Researcher: The target is an Lrp/AsnC family transcriptional regulator from Tabrizicola, possibly one domain of it: MQIDDTDRRILRHWLAEPGLERSALAERAGVTPATLWRRLDRLRAGGVIQRERAVIDWRALGYAVEVSLRFALDKTNPRAFDEFIAAAREVPEVTSIETFLGRVDMRLTVIARDMGHWTGIYRDRILTLPHIAEVEALMLVSTIKETGGLPL
The starting binder is an 89-residue minibinder: SKRKRLILKGLEIPIQLLANMYQKGEIDEKEIEKDIRNMLKMYKDYVDDLEKHGEKMLEEAKNSGDEELIKIIEIFLKVAREFKKENGQ
All structures and binding effects discussed here are computed predictions; none has been measured. The first trial makes three swaps in the binder's helix 1: arginine 3 to isoleucine, lysine 9 to glutamate and leucine 18 to aspartate. What do the old residues touch, and what happens?

Modeller: Arg3 and Lys9 make only light contact, Arg3 with the target's Arg123 and Leu127, Lys9 with its Tyr122, Val135 and Ala137. Leu18 packs against the target's Met115. The predicted effect is strongly negative: the model no longer settles on a reliable placement, so there are no new contacts to read. One likely factor is Asp18, which sets a charge against greasy Met115, but the three swaps can't be separated. All are dropped.

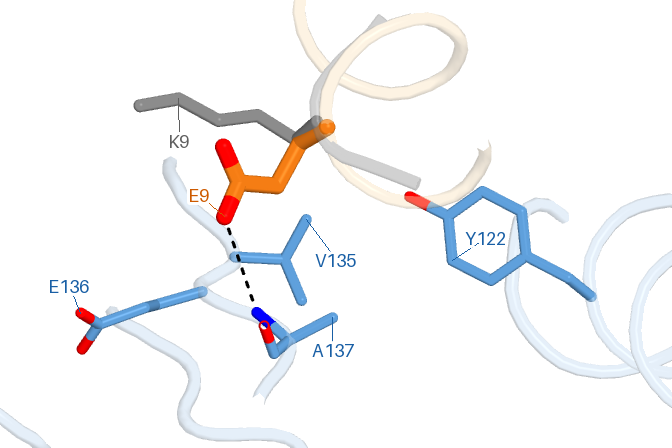
Lysine 9 to glutamate, near the target's Tyr122, Val135, Glu136 and Ala137, with the old side chain gray, the new one orange and the target's residues blue. The close-ups each come from a single predicted structure, whose polar contacts are dashed; the text follows the consensus of the predictions, so the two can differ.

Researcher: Next, still on the starting design: asparagine 20 to leucine in helix 1, lysine 41 to serine in helix 2, and tyrosine 43 to phenylalanine in the loop after it.

Modeller: Asn20 and Lys41 have no steady contact with the target, while Tyr43 packs on its Thr119 and Arg123. This trial gives a better predicted binder. Phe43 keeps both contacts and adds the target's Leu127, Leu20 lightly touches Met139, and Ser41 still touches nothing. The extra nonpolar surface probably helps, though no swap is tested alone. All three are carried forward in the best design so far.

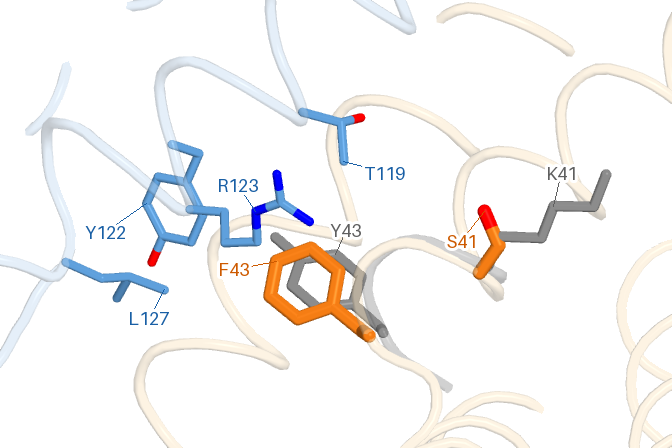
Tyrosine 43 to phenylalanine and lysine 41 to serine, with the target's Thr119, Tyr122, Arg123 and Leu127.

Researcher: Onto that design go arginine 3 to proline and, in helix 2, methionine 42 to phenylalanine. What was Met42 doing?

Modeller: It packs on the target's Thr119 and Arg123, and its backbone hydrogen-bonds Arg123. Arg3 only grazes Leu127. Together the swaps are expected to hurt. Yet Phe42 keeps all of Met42's contacts and adds Gly120, so the contacts at 42 don't explain the drop. Pro3 touches nothing steadily, and nearby Lys2 loses its hydrogen bond to the backbone of the target's Ile132, which may be part of the cost. Neither swap is kept.

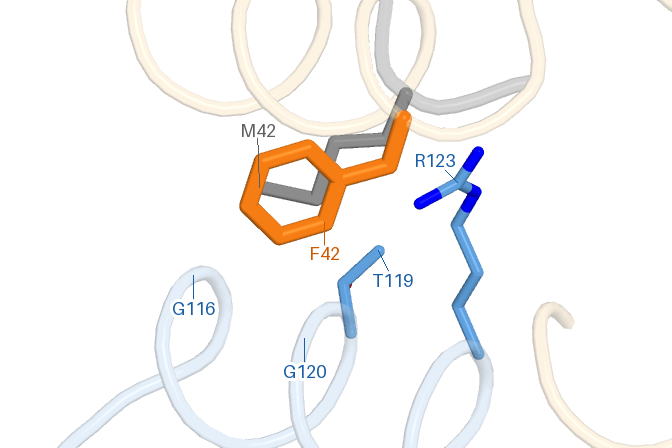
Methionine 42 to phenylalanine, beside the target's Gly116, Thr119, Gly120 and Arg123.

Researcher: Now three in helix 1: arginine 5 to lysine, leucine 6 to alanine, glycine 10 to glutamate.

Modeller: Those residues do a lot. Arg5 forms a salt bridge with the target's Glu134 and a hydrogen bond to the backbone of Ala133. Leu6 packs on Leu127, Ile132, Glu134 and Val135, and its backbone bonds Tyr122. Gly10's backbone bonds Trp118 and Tyr122. With all three changed, the design is a far poorer predicted binder, and its placement is too uncertain to interpret. Alanine is probably too small to fill leucine's place, but the blame can't be divided. The swaps are discarded.

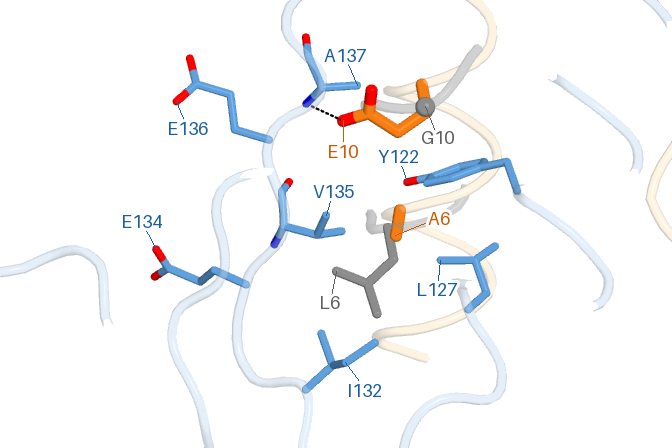
Leucine 6 to alanine and glycine 10 to glutamate, with the target's Tyr122, Leu127, Ile132, Glu134, Val135, Glu136 and Ala137.

Researcher: Then a gentler change at the same position, leucine 6 to methionine, with leucine 20 to phenylalanine and asparagine 38 to histidine in helix 2.

Modeller: Leu20 lightly touches the target's Met139 and Asn38 its Gly116. The predicted effect is negative. Met6 keeps the backbone bond and most of the packing but loses Glu134; Phe20 now packs on Val141; His38 changes little. Elsewhere, Arg5 loses its bond to Ala133's backbone and Lys9 its packing on Val135. Those losses may outweigh what Phe20 gains. The best design so far is unchanged.

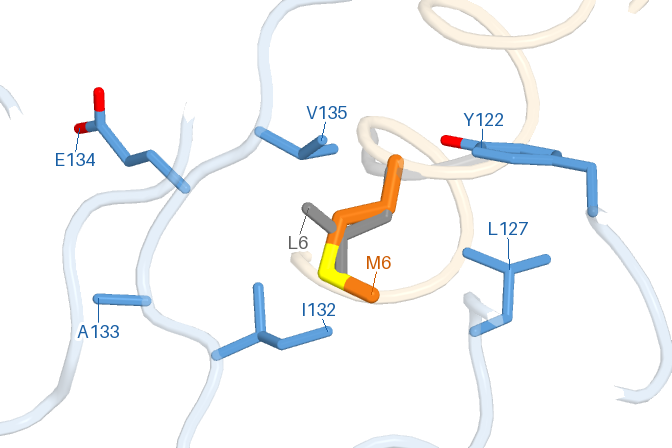
Leucine 6 to methionine, among the target's Tyr122, Leu127, Ile132, Ala133, Glu134 and Val135.

Researcher: Arginine 5 to histidine, glycine 10 to tyrosine, and aspartate 35 to lysine in helix 2?

Modeller: Arg5 and Gly10 have the roles already described, and Asp35 packs on the target's Met115. The combination is expected to hurt badly, again with no dependable placement. Tyrosine brings a large ring to a spot where glycine has no side chain, a plausible source of trouble, though not an isolated one. None of it is carried forward.

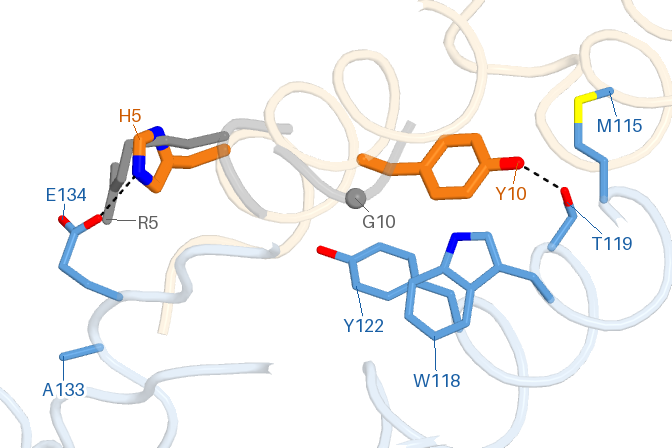
Glycine 10 to tyrosine and arginine 5 to histidine, near the target's Met115, Trp118, Thr119, Tyr122, Ala133 and Glu134.

Researcher: What about isoleucine 13 to phenylalanine in helix 1, with methionine 42 to glutamine?

Modeller: Ile13 sits among the target's Val67, Trp118, Ala137, Leu138 and Met139; Met42 is as before. This is a poorer predicted binder. Phe13 touches only Glu136 and Ala137, and Gly10 loses both backbone bonds. Gln42 does gain hydrogen bonds to the backbones of Gly116 and Gly120, and Ile7, Pro14 and Leu20 pick up some packing, but that isn't enough. Phenylalanine is probably too big for isoleucine's place. Both swaps are dropped.

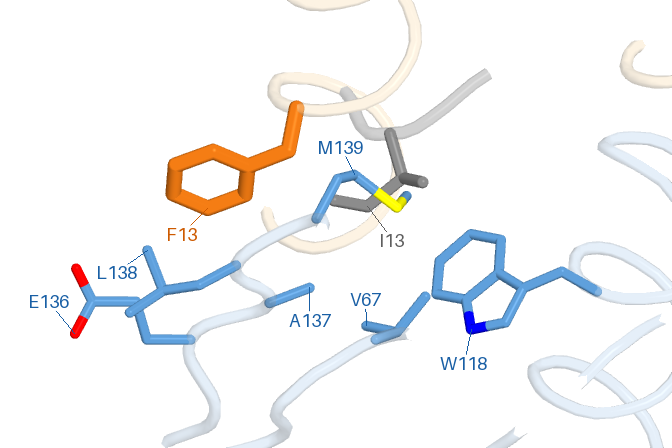
Isoleucine 13 to phenylalanine, with the target's Val67, Trp118, Glu136, Ala137, Leu138 and Met139.

Researcher: Glycine 10 to glutamine comes next, with aspartate 45 to glutamate in a loop and alanine 80 to valine in helix 4.

Modeller: Only Gly10 has steady target contacts, its backbone bonds to Trp118 and Tyr122. The predicted effect is strongly negative, and the placement is lost. Since the other two sites sit away from the target, the added bulk at position 10 is the likeliest cause, though not a proven one. Glycine stays.

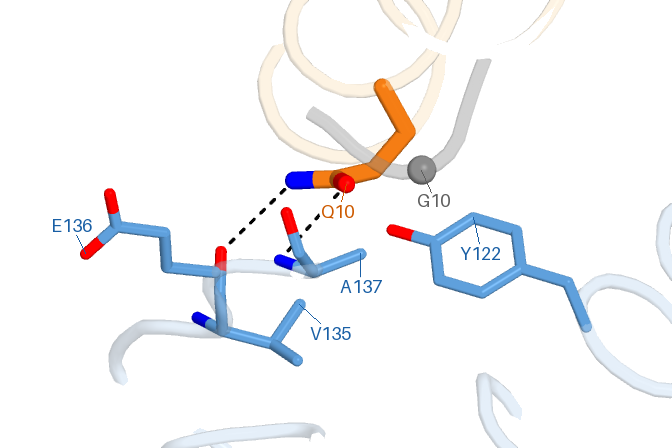
Glycine 10 to glutamine, beside the target's Tyr122, Val135, Glu136 and Ala137.

Researcher: Arginine 5 to leucine, leucine 6 to alanine again, and methionine 42 to threonine?

Modeller: That touches the Glu134 salt bridge, the packing around Leu127 and Ile132, and the contacts with Thr119 and Arg123 all at once. It makes a far poorer predicted binder, with no trustworthy contacts to report. Leu5 can't pair with the negative charge of the target's Glu134, which may contribute, but the three effects are tangled. The best design so far stands.

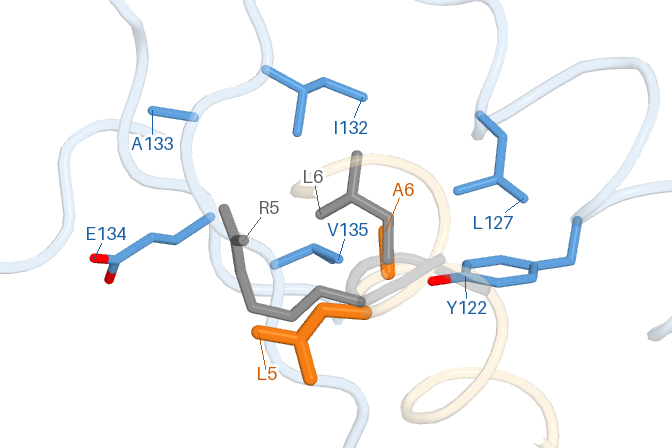
Leucine 6 to alanine and arginine 5 to leucine, near the target's Tyr122, Leu127, Ile132, Ala133, Glu134 and Val135.

Researcher: Now lysine 2 to isoleucine, leucine 6 to asparagine and leucine 20 to asparagine, all in helix 1.

Modeller: Lys2 hydrogen-bonds the backbone of the target's Ile132 and packs on Ala133; Leu6 and Leu20 are as described. The trio is expected to hurt. Ile2 keeps only Ala133. Asn6 gains a bond to Val135's backbone but no longer packs on Leu127, Ile132 or Glu134, and Asn20 touches nothing steadily. A polar side chain at 6 seems a poor match for greasy neighbors. The swaps are set aside.

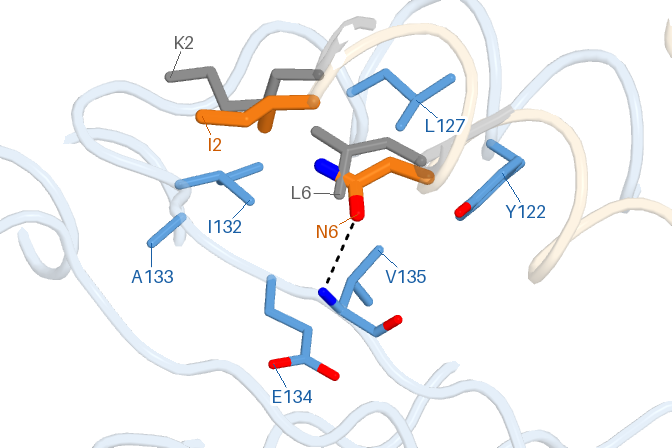
Leucine 6 to asparagine and lysine 2 to isoleucine, with the target's Tyr122, Leu127, Ile132, Ala133, Glu134 and Val135.

Researcher: And lysine 2 to arginine, leucine 18 to serine, and methionine 39 to leucine in helix 2?

Modeller: Leu18 and Met39 both pack on the target's Met115. The predicted effect is neutral. Arg2 keeps lysine's contacts and adds a salt bridge with the target's Asp74, while Ser18 and Leu39 touch the target only lightly, at Met115 and Thr119. The new charge pair may offset the lost packing. With no gain, the best design so far stays as it is.

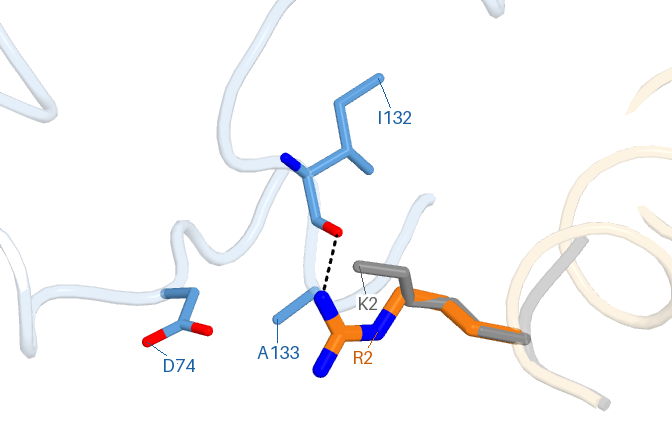
Lysine 2 to arginine, near the target's Asp74, Ile132 and Ala133.

Researcher: Isoleucine 7 to glycine, lysine 9 to arginine and phenylalanine 43 to serine?

Modeller: Ile7 lightly touches the target's Tyr122 and Leu127, Lys9 packs on Val135, and Phe43 packs on Thr119, Arg123 and Leu127. The change is strongly negative by prediction, and no placement holds up. Serine is probably too small and polar to replace phenylalanine's packing, though Gly7 could matter as well. All three are rejected.

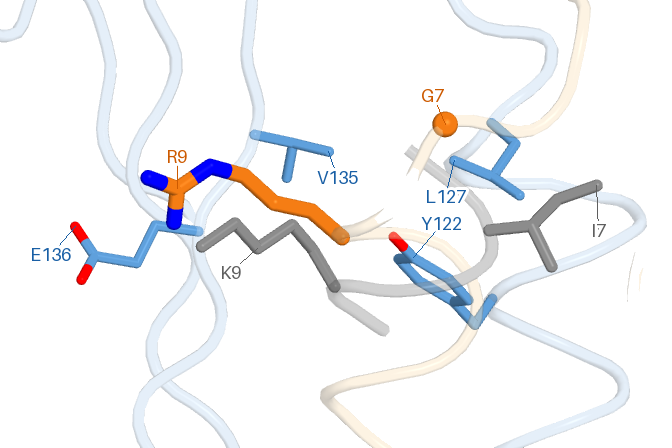
Lysine 9 to arginine and isoleucine 7 to glycine, with the target's Tyr122, Leu127, Val135 and Glu136.

Researcher: Two in the middle of helix 1: proline 14 to lysine and leucine 17 to isoleucine.

Modeller: Pro14 packs on the target's Met115 and Trp118; Leu17 packs on Val65, Met115 and Met139. This pair gives a far better predicted binder. Lys14 hydrogen-bonds and packs on Thr119. Ile17 keeps Met115 and Met139 and trades Val65 for Val67 and Trp118. Lys2, Leu20 and Met21 gain packing, while Leu6 and Gly10 each lose some contact. Lysine probably helps by offering polar Thr119 a partner that proline's side chain can't. Both swaps enter the best design so far.

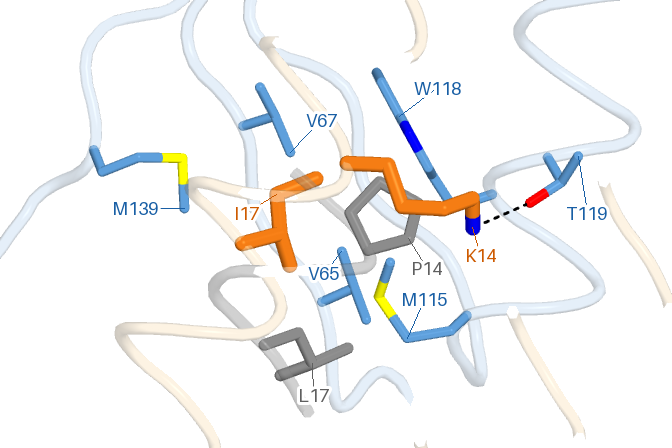
Leucine 17 to isoleucine and proline 14 to lysine, among the target's Val65, Val67, Met115, Trp118, Thr119 and Met139.

Researcher: On that new design: leucine 6 to alanine, glutamate 26 to asparagine in a loop, and aspartate 35 to phenylalanine.

Modeller: Leu6 now packs on the target's Leu127 and Ile132 and keeps its backbone bond to Tyr122. Glu26 forms a salt bridge with Arg59, and Asp35 packs on Met115. The result is a much poorer predicted binder, without a reliable placement. Neutral Asn26 can't form the salt bridge with Arg59, a possible part of the loss, but Ala6 and Phe35 are equally suspect. Nothing is kept.

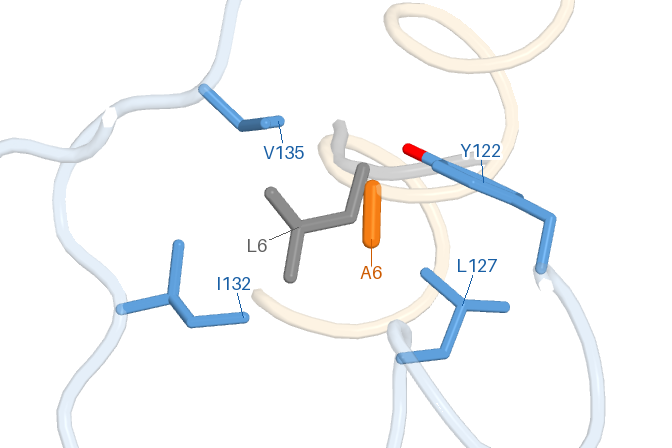
Leucine 6 to alanine, laid onto the earlier design's pose, with the target's Tyr122, Leu127, Ile132 and Val135.

Researcher: Arginine 5 to histidine returns, with isoleucine 7 to valine and isoleucine 17 back to leucine.

Modeller: Arg5 still holds Glu134 and Ala133's backbone, Ile7 grazes Leu127, and Ile17 packs on Val67, Met115, Trp118 and Met139. Predicted binding barely changes. His5 hydrogen-bonds and packs on Glu134, Val7 still grazes Leu127, and Leu17 touches the same four residues as Ile17. The similar contacts probably explain the similar result. The swaps aren't adopted.

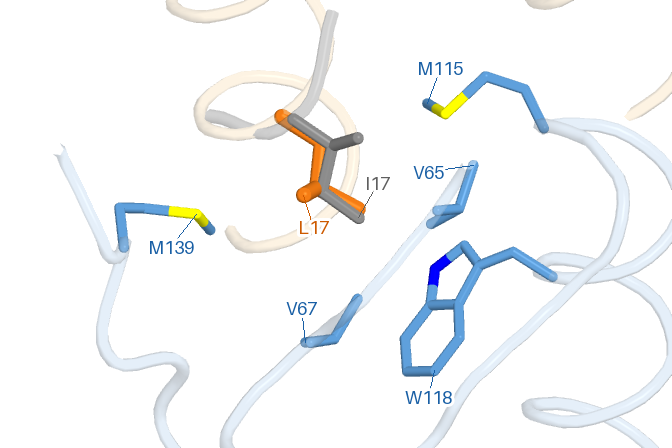
Isoleucine 17 to leucine, with the target's Val65, Val67, Met115, Trp118 and Met139.

Researcher: So which design comes out on top?

Modeller: The one with lysine 14 and isoleucine 17, which also carries leucine 20, serine 41 and phenylalanine 43. It is predicted to bind far better than the start, with a confidently modelled interface.
Best design overall: SKRKRLILKGLEIKIQILALMYQKGEIDEKEIEKDIRNMLSMFKDYVDDLEKHGEKMLEEAKNSGDEELIKIIEIFLKVAREFKKENGQ

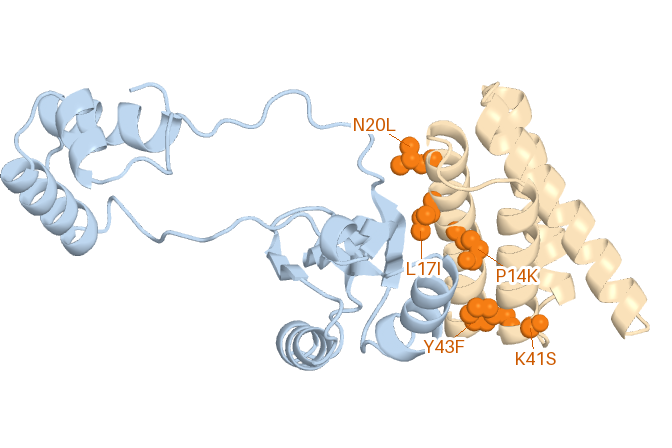
The whole complex, target pale blue and binder pale orange, with the side chains that differ from the start as orange spheres.

Researcher: What does this target want from a binder?

Modeller: The predictions favor a first helix that carries most of the interface. Position 6 wants leucine: alanine, methionine and asparagine all come out worse, though always alongside other swaps. Position 10 wants glycine, since glutamate, tyrosine and glutamine all coincide with a lost placement. Position 13 suits isoleucine better than phenylalanine, with the same caveat. Position 17 accepts isoleucine or leucine, so lysine 14, near Thr119, looks the likelier source of the large gain, though it is never tested alone.

At position 5, arginine answers Glu134's charge; histidine looks tolerable in one setting, while lysine and leucine appear only in failing combinations. Position 2 favors a positive side chain, lysine or arginine. Position 18 tolerates serine in one mixed trial, but a negative charge there is a risk.

From the second helix onward, keep methionine at 42, where phenylalanine, glutamine and threonine all sit in poorer designs, and an aromatic at 43, preferably phenylalanine. Keeping glutamate 26 opposite Arg59 and aspartate 35 near Met115 is the cautious choice. Above all, avoid bulk at 10, and small or polar side chains at 6.